Nanobody design against N5-carboxyaminoimidazole ribonucleotide mutase

The target is a bacterial N5-carboxyaminoimidazole ribonucleotide mutase: MTNSTTDVAIIMGSDSDLPIVEAAFSILDSFDVNYTKNVMSAHRTPHEVMELIKTSENNGCKVFIAAAGMAAHLAGAVAAHSTRPVIGIPIESGGMGGIDSLLSTAMMPPGVPVATVAVGKAGAKNSAILAVQILATSNADLAQKLLDYKSNMRDEVLKKDTALNS

The starting nanobody, numbered sequentially along its chain: QVQLVESGGGLVQAGGSLRLSCVVSGSVIIIFRLGWYRQAPGKQRELVAAIRGKRKTEYVDSVKGRFTISKDNAKKTVYLQMNSLKPEDTADYFCNLEDFMNDDIDVWGQGTQVTVSS

Modelled complex:
Amino acid sequence: MTNSTTDVAIIMGSDSDLPIVEAAFSILDSFDVNYTKNVMSAHRTPHEVMELIKTSENNGCKVFIAAAGMAAHLAGAVAAHSTRPVIGIPIESGGMGGIDSLLSTAMMPPGVPVATVAVGKAGAKNSAILAVQILATSNADLAQKLLDYKSNMRDEVLKKDTALNS
Amino acid sequence: QVQLVESGGGLVQAGGSLRLSCVVSGSVIIIFRLGWYRQAPGKQRELVAAIRGKRKTEYVDSVKGRFTISKDNAKKTVYLQMNSLKPEDTADYFCNLEDFMNDDIDVWGQGTQVTVSS
């Protein structure tokens, strides 16, 4: 078997982002969602980013997740060259606490959106959940898994509430 | 509250097989990393196998090709199929559940003893 359909393509701007972005892999694995992962730079490998977008769409990609730090351009570059939804994870990697990557990811011009999540690991986790939510609009098995996930979260909070008062 | 109950341990001759089961109560096992660890007398507890979703597995090198982890979401059960058992596999085997969304939740079962005689 040499070809597989992948629903999510994850692109990170540096291999140093891997410890943060791995949280997204774990979430997608738990939902049994197929994904690809690549290191690409919008500034250093712009041609390869475009080829990756094209290849990913040809292989069935429905959602892109792009992570980058500093003056983060990667998510915007993907959004400019694809009609698929793009989720941007701003990475903290400079002296700005991630505000630079947050603003450069989120502040897209009208017509070319990037769905921007929180800075860092929390954002990586939520990018994966959001990707699953997008897929679940046309996948009943994933929709049910999300309902079960929400039910489990509710139950765990209520158990903590009970424990607090015992 | 999440609880883990292991079963299936016992005494087996070298080369034999055992299947361990771990029943998860109080949660849906879709989001969590489920795993088996083992601890031989006087040794530290070590990872044996773990699974996320239906297909994402990891194994310690010494058991690759011999052990298989799987889960059944309907039964809320994770399994460890242990084939070609060796005396060095003798240990207490523990089921573990780790929450991906909240890094400080870590649940352990009471363990089940596996003894492999030569």

All structures and binding outcomes here are computed predictions, not measurements.

Round 1. The starting binder receives V28N in CDR1 and F100L in CDR3. Val28 only grazes target Asp148 and Asn152, while Phe100 rests against target Ser26. The predicted result is an improvement in binding, and the pair becomes the incumbent. Asn28 settles against both target residues and hydrogen-bonds to the Asp148 backbone, while Leu100 keeps the Ser26 contact. Binder Ile30, Ile31 and Arg52 also gain contacts. An amide plausibly suits this polar patch better than valine does, though neither edit can be credited alone.

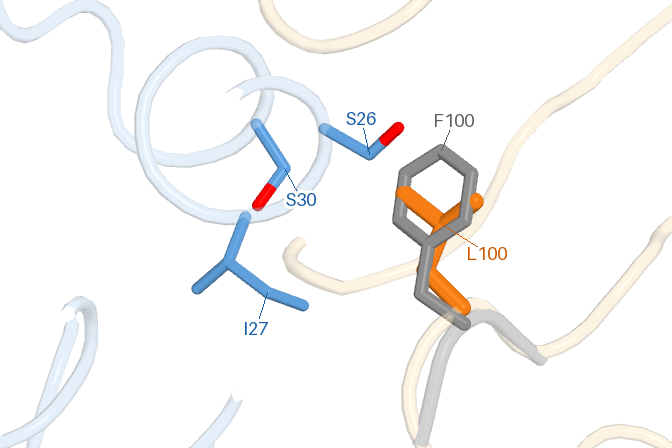
F100L beside target Ser26, Ile27 and Ser30, with the old side chain gray, the new one orange and target residues blue. Only one of the repeated predictions is pictured each time, with dashes for its possible hydrogen bonds; the text follows the consensus of the predictions, so the two can differ.

Round 2. N28V removes the amide that bonds to target Asp148, and G53K adds a long side chain in CDR2, where glycine skims target Asp29, Ser30 and Asp32. In comparison to the incumbent, this binder shows a large loss of predicted affinity and is dropped. It cannot be placed reliably on the target. Since the starting design docks with Val28, suspicion falls on Lys53, which may lack room despite the attractive acids nearby.

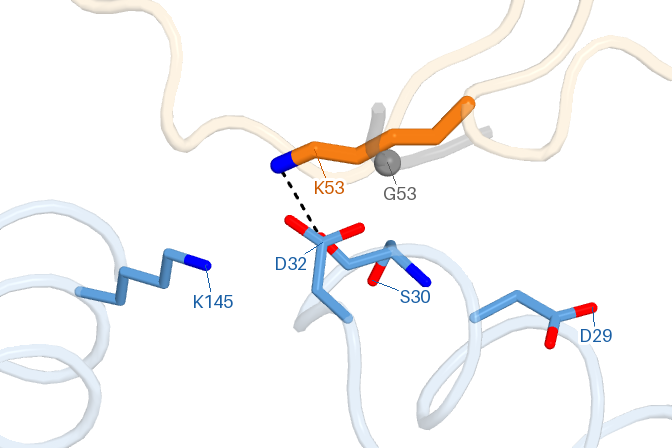
G53K with target Asp29, Ser30, Asp32 and Lys145.

Round 3. R52I replaces a CDR2 arginine that hydrogen-bonds to target Ser26 and forms a salt bridge with target Asp29. Modelled binding improves, and the edit joins the incumbent. Ile52 lies against target Asp29 and Ser30, and binder Lys54 gains side contact with target Asp32. An exposed salt bridge often earns little once water is displaced, so a compact side chain fitted to the helix may be worth more.

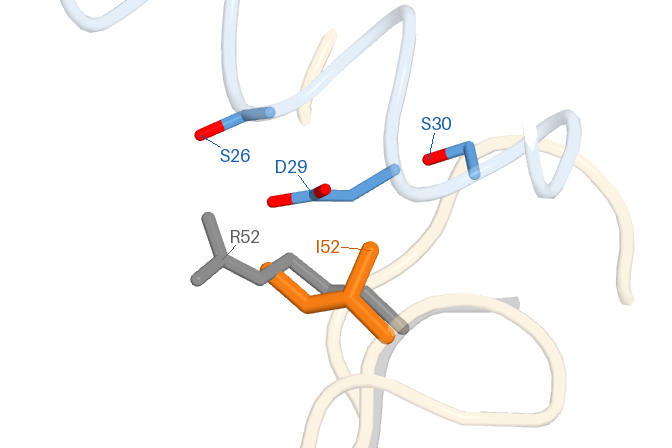
R52I with target Ser26, Asp29 and Ser30.

Round 4. M101D changes a CDR3 methionine that touches target Lys125 and Tyr149 and bonds to Lys125 through its backbone. All told, the variant is predicted to bind much more weakly, and Met101 stays. Asp101 keeps the backbone bond and adds a hydrogen bond to Tyr149, but no longer nestles against Lys125. The likely cost is putting a charge into a partly nonpolar recess.

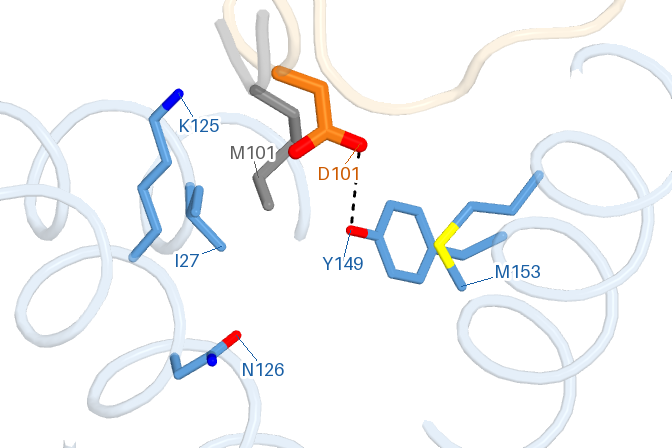
M101D with target Ile27, Lys125, Asn126, Tyr149 and Met153.

Round 5. The edits are K54N, M101W and D103W. Binder Lys54 holds target Asp32 by a backbone bond, Met101 sits against target Lys125 and Tyr149, and Asp103 forms salt bridges with target Lys121 and Lys125. The modelled interaction suffers badly, and the incumbent stands. Asn54 adds a hydrogen bond to Asp32. Trp101 reaches target Ile27, Ile129 and Tyr149, while Trp103 lies by target Met153, Glu156 and Lys160. The salt bridges and the backbone bond to Lys125 vanish, suggesting that the bulky rings pull CDR3 off its anchors, though the blame cannot be apportioned.

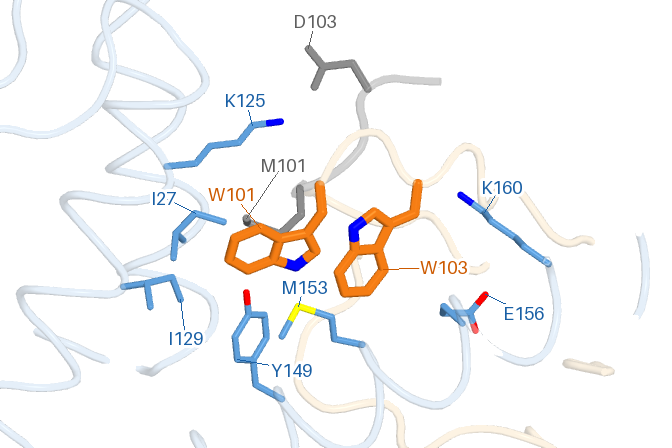
M101W and D103W with target Ile27, Lys125, Ile129, Tyr149, Met153, Glu156 and Lys160.

Round 6. I30M lengthens a CDR1 side chain that leans on target Asp148. Relative to the incumbent, it is expected to bind about the same, and it is not kept. Met30 spreads to target Tyr149 and Asn152, and binder Asn28 reaches target Glu156, but binder Ser27 loses its hydrogen bond to Asn152. The gains and the loss may simply cancel.

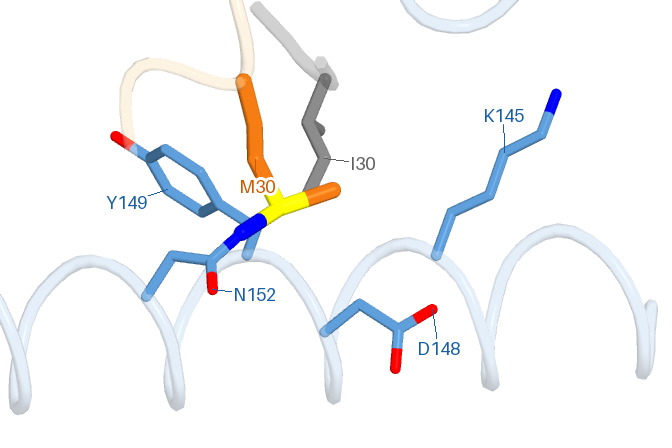
I30M with target Lys145, Asp148, Tyr149 and Asn152.

Round 7. L100Y puts an aromatic ring where leucine meets target Ser26. Were the binder to take it on, the predicted result would be a loss of binding, so Leu100 remains. Tyr100 keeps the Ser26 contact and gains a backbone bond to target Lys125. Elsewhere, binder Lys54 comes close to target Lys145. That repulsion may contribute, but the contacts offer no firm explanation.

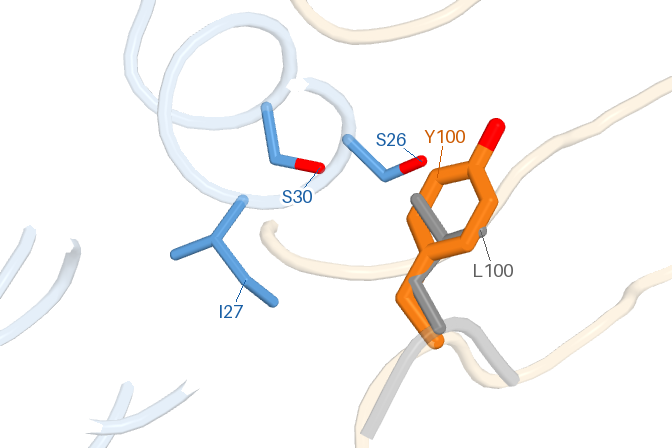
L100Y with target Ser26, Ile27 and Ser30.

Round 8. I31M and I52H alter both CDR1 and CDR2. Binder Ile31 sits among target Ile27, Phe31 and Tyr149, and Ile52 covers target Asp29 and Ser30. In comparison to the incumbent, the variant shows lower computed affinity and is set aside. Met31 keeps the same partners, whereas His52 touches target Ser26 and Asp29 and leaves Ser30. Either a flat ring that fits the helix less well or a more flexible chain at 31 could be responsible.

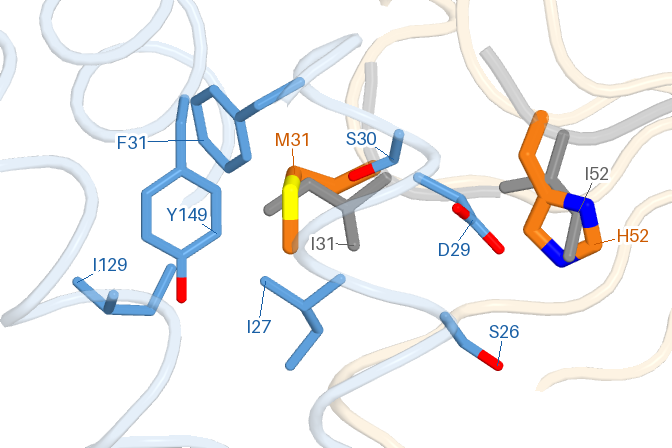
I31M and I52H with target Ser26, Ile27, Asp29, Ser30, Phe31, Ile129 and Tyr149.

Round 9. I52L and G53D change neighbours in CDR2. Ile52 contacts target Asp29 and Ser30, and Gly53 passes lightly over those residues and Asp32. Predicted binding worsens sharply, and neither edit is kept. No dependable docked arrangement emerges. Leucine is the milder change, so Asp53, a negative charge beside the target's aspartates, is the likelier cause. Together with round 2, this suggests a shortage of space whatever the charge.

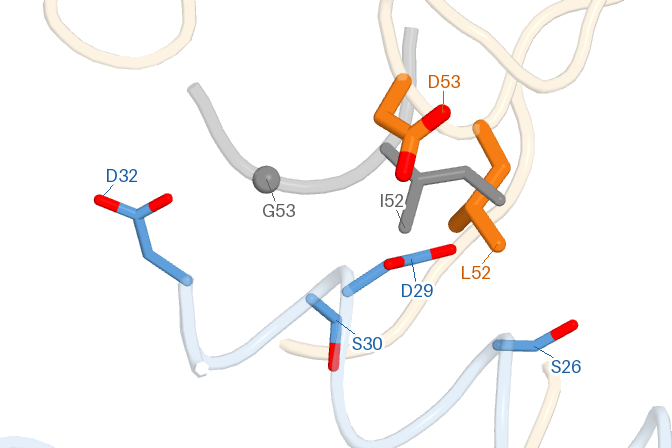
I52L and G53D with target Ser26, Asp29, Ser30 and Asp32.

Round 10. The edits are I29F, I31T and K54S. Binder Ile29 has no consistent partner, Ile31 touches target Ile27, Phe31 and Tyr149, and Lys54 lies against target Asp32 with a backbone bond. All told, the variant is predicted to bind more strongly and becomes the incumbent. Phe29 also stays clear of the target, and Thr31 gives up Ile27 but keeps both aromatics. Ser54 retains the backbone bond and adds a hydrogen bond to Asp32, although binder Arg55 loses its salt bridge there and Lys56 eases away from target Asp29. A short hydroxyl donor plausibly suits Asp32, but its effect is not isolated.

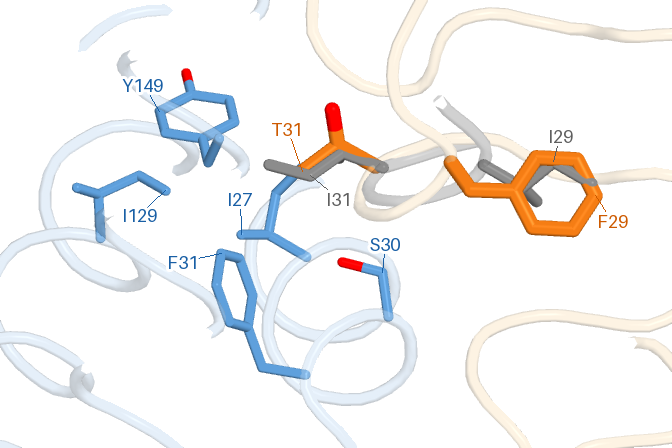
I31T and I29F with target Ile27, Ser30, Phe31, Ile129 and Tyr149.

Round 11. F32S removes a CDR1 ring that makes no lasting contact with the target. The computed interaction benefits, and the edit is carried forward. Ser32 makes no contact either. However, binder Asn28 gains a hydrogen bond to target Asn152, Arg55 recovers its salt bridge with target Asp32, and Lys56 returns to target Asp29, while Met101 loses target Tyr149. The effect looks indirect, perhaps because the loops settle differently without the ring.

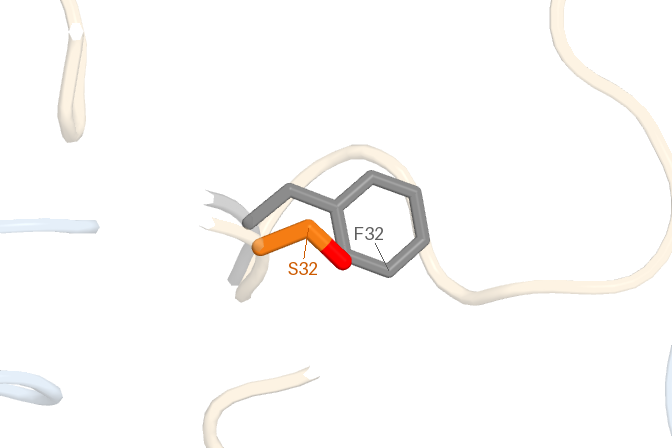
F32S, with no target residue close enough to be drawn.

Round 12. M101A trims the methionine that now lies against target Ile27 and Lys125 and bonds to the latter through its backbone. Relative to the incumbent, it is expected to bind worse and is discarded. Ala101 only brushes Ile27, Lys125 and Tyr149. Given the aspartate and tryptophan results, this recess seems to favor a nonpolar chain that is long but slender.

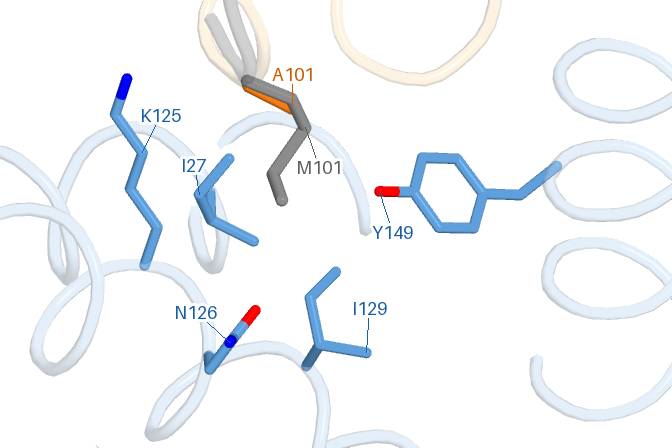
M101A with target Ile27, Lys125, Asn126, Ile129 and Tyr149.

Round 13. T31S shrinks the binder residue touching target Phe31 and Tyr149. R55E reverses the charge of a CDR2 arginine that forms a salt bridge with target Asp32 and hydrogen-bonds to its backbone and to Asn34. With both edits, the predicted result is a loss of binding, so the incumbent stays. Ser31 retains only Tyr149, and Glu55 hardly reaches Asp32. Losing arginine's grip on an acidic loop probably matters, and threonine's missing methyl may too.

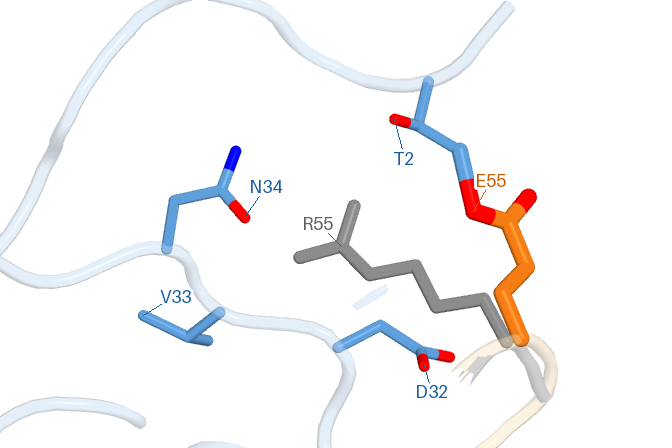
R55E with target Thr2, Asp32, Val33 and Asn34.

Round 14. N102E adds a charge in CDR3, where asparagine has only glancing contact with target Lys125. In comparison to the incumbent, the binder shows essentially no change in predicted affinity, and Asn102 is retained. Glu102 forms a salt bridge with target Lys160 but also approaches target Glu156. Attraction and repulsion plausibly offset each other.

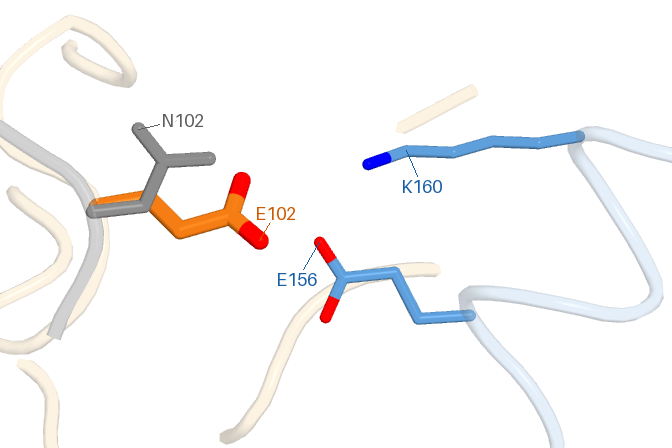
N102E with target Glu156 and Lys160.

Round 15. The edits are G53R, S54H and D103Y. Binder Gly53 skirts target Asp29, Ser30 and Asp32, Ser54 hydrogen-bonds to Asp32, and Asp103 pairs with target Lys121 and Lys125. Modelled binding falls steeply, and all three are dropped. The binder finds no credible position on the target. Crowding at 53 would fit the earlier rounds, but replacing the serine and removing the CDR3 charge could each contribute.

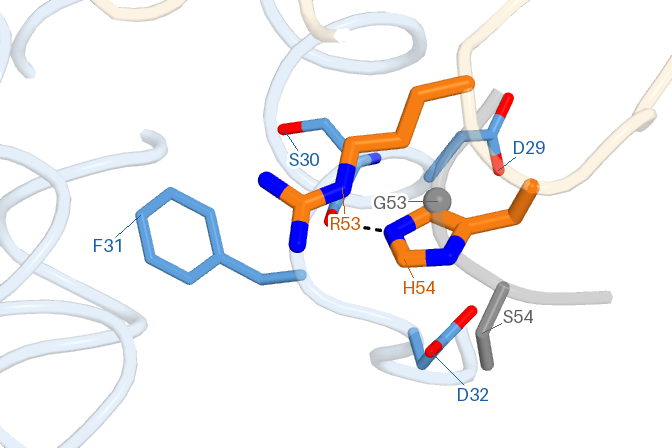
S54H and G53R with target Asp29, Ser30, Phe31 and Asp32.

Round 16. N28V, T31G and S54R are applied together. Binder Asn28 by now hydrogen-bonds with target Tyr149, Asn152 and Glu156, Thr31 touches target Phe31 and Tyr149, and Ser54 bonds to target Asp32. All told, the variant is predicted to bind far more weakly and is not adopted. Val28 rests on target Asp148 and Asn152 without hydrogen bonds, and Gly31 trades the aromatics for a backbone bond to target Ser30. Arg54 gains a salt bridge with Asp32 but sits near target Lys145, and framework Lys76 loses its bond to Asn152. A loosened CDR1 and charge repulsion may both be at work.

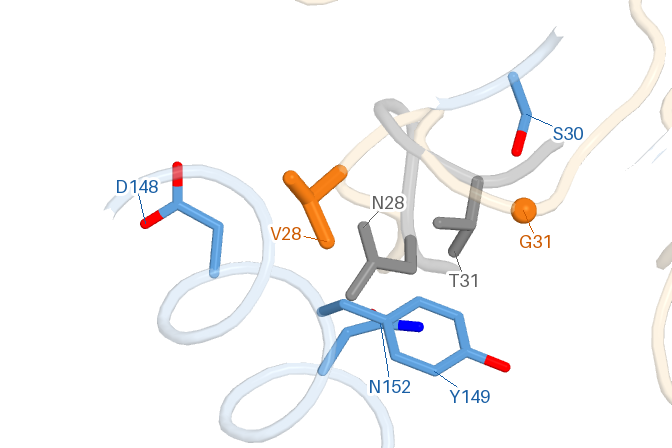
N28V and T31G with target Ser30, Asp148, Tyr149 and Asn152, the old binder laid onto the new pose.

Round 17. L100Y is applied to the current incumbent, whose leucine still meets target Ser26. The predicted interaction is largely unaffected, and Leu100 stays. Tyr100 again touches Ser26 and makes a backbone bond to target Lys125. Binder Phe29 gains a backbone bond to target Asn152, but Asn28 and Lys76 lose their bonds to that residue, and Ile52 leaves target Ser30. The contrast with round 7 suggests that tyrosine's cost depends on the rest of the binder.

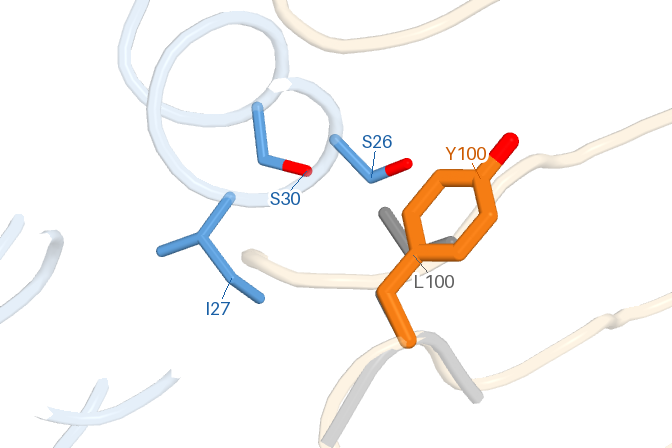
L100Y with target Ser26, Ile27 and Ser30.

The best design is the incumbent from round 11, carrying V28N, I29F, I31T, F32S, R52I, K54S and F100L. It is predicted to bind far better than the start, with a confidently modelled interface.

Its sequence: QVQLVESGGGLVQAGGSLRLSCVVSGSNFITSRLGWYRQAPGKQRELVAAIIGSRKTEYVDSVKGRFTISKDNAKKTVYLQMNSLKPEDTADYFCNLEDLMNDDIDVWGQGTQVTVSS

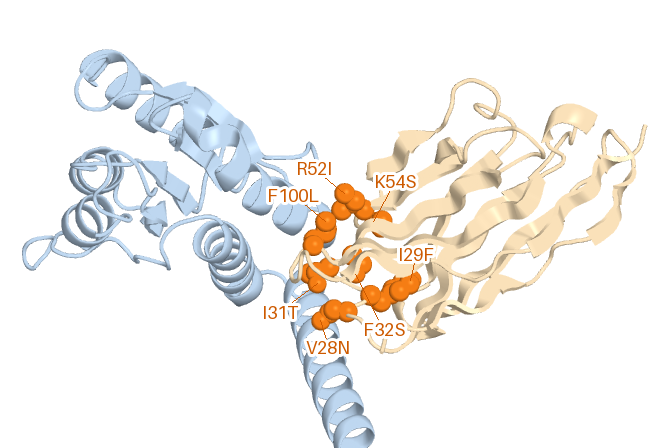
The whole final complex, with the target pale blue, the binder pale orange and side chains that differ from the start as orange spheres.

In CDR1, the predictions favor an amide at binder position 28 to hydrogen-bond around target Asn152. They also favor isoleucine or methionine at 30 and a modest branched residue such as threonine at 31, against target Phe31 and Tyr149. Serine is preferred to phenylalanine at binder position 32, although neither touches the target.

In CDR2, they favor isoleucine at 52 over target Asp29 and Ser30, glycine at 53, and a small hydrogen-bond donor at 54 for target Asp32. Positive side chains at 55 and 56 complement Asp32 and Asp29. In CDR3, they favor methionine at 101 against target Ile27 and Lys125, and aspartate at 103 facing target Lys121 and Lys125. Leucine suffices at 100.

The modelled results argue against charged side chains at 53, a charged, tiny or bulky residue at 101, and an acid at 55. They also caution against aromatics at 103 and a positive charge at 54 near target Lys145. Apart from the aspartate and alanine at 101, these warnings rest on combined edits. Throughout, an added hydrogen bond or salt bridge seems to count for little unless the side chain also fits.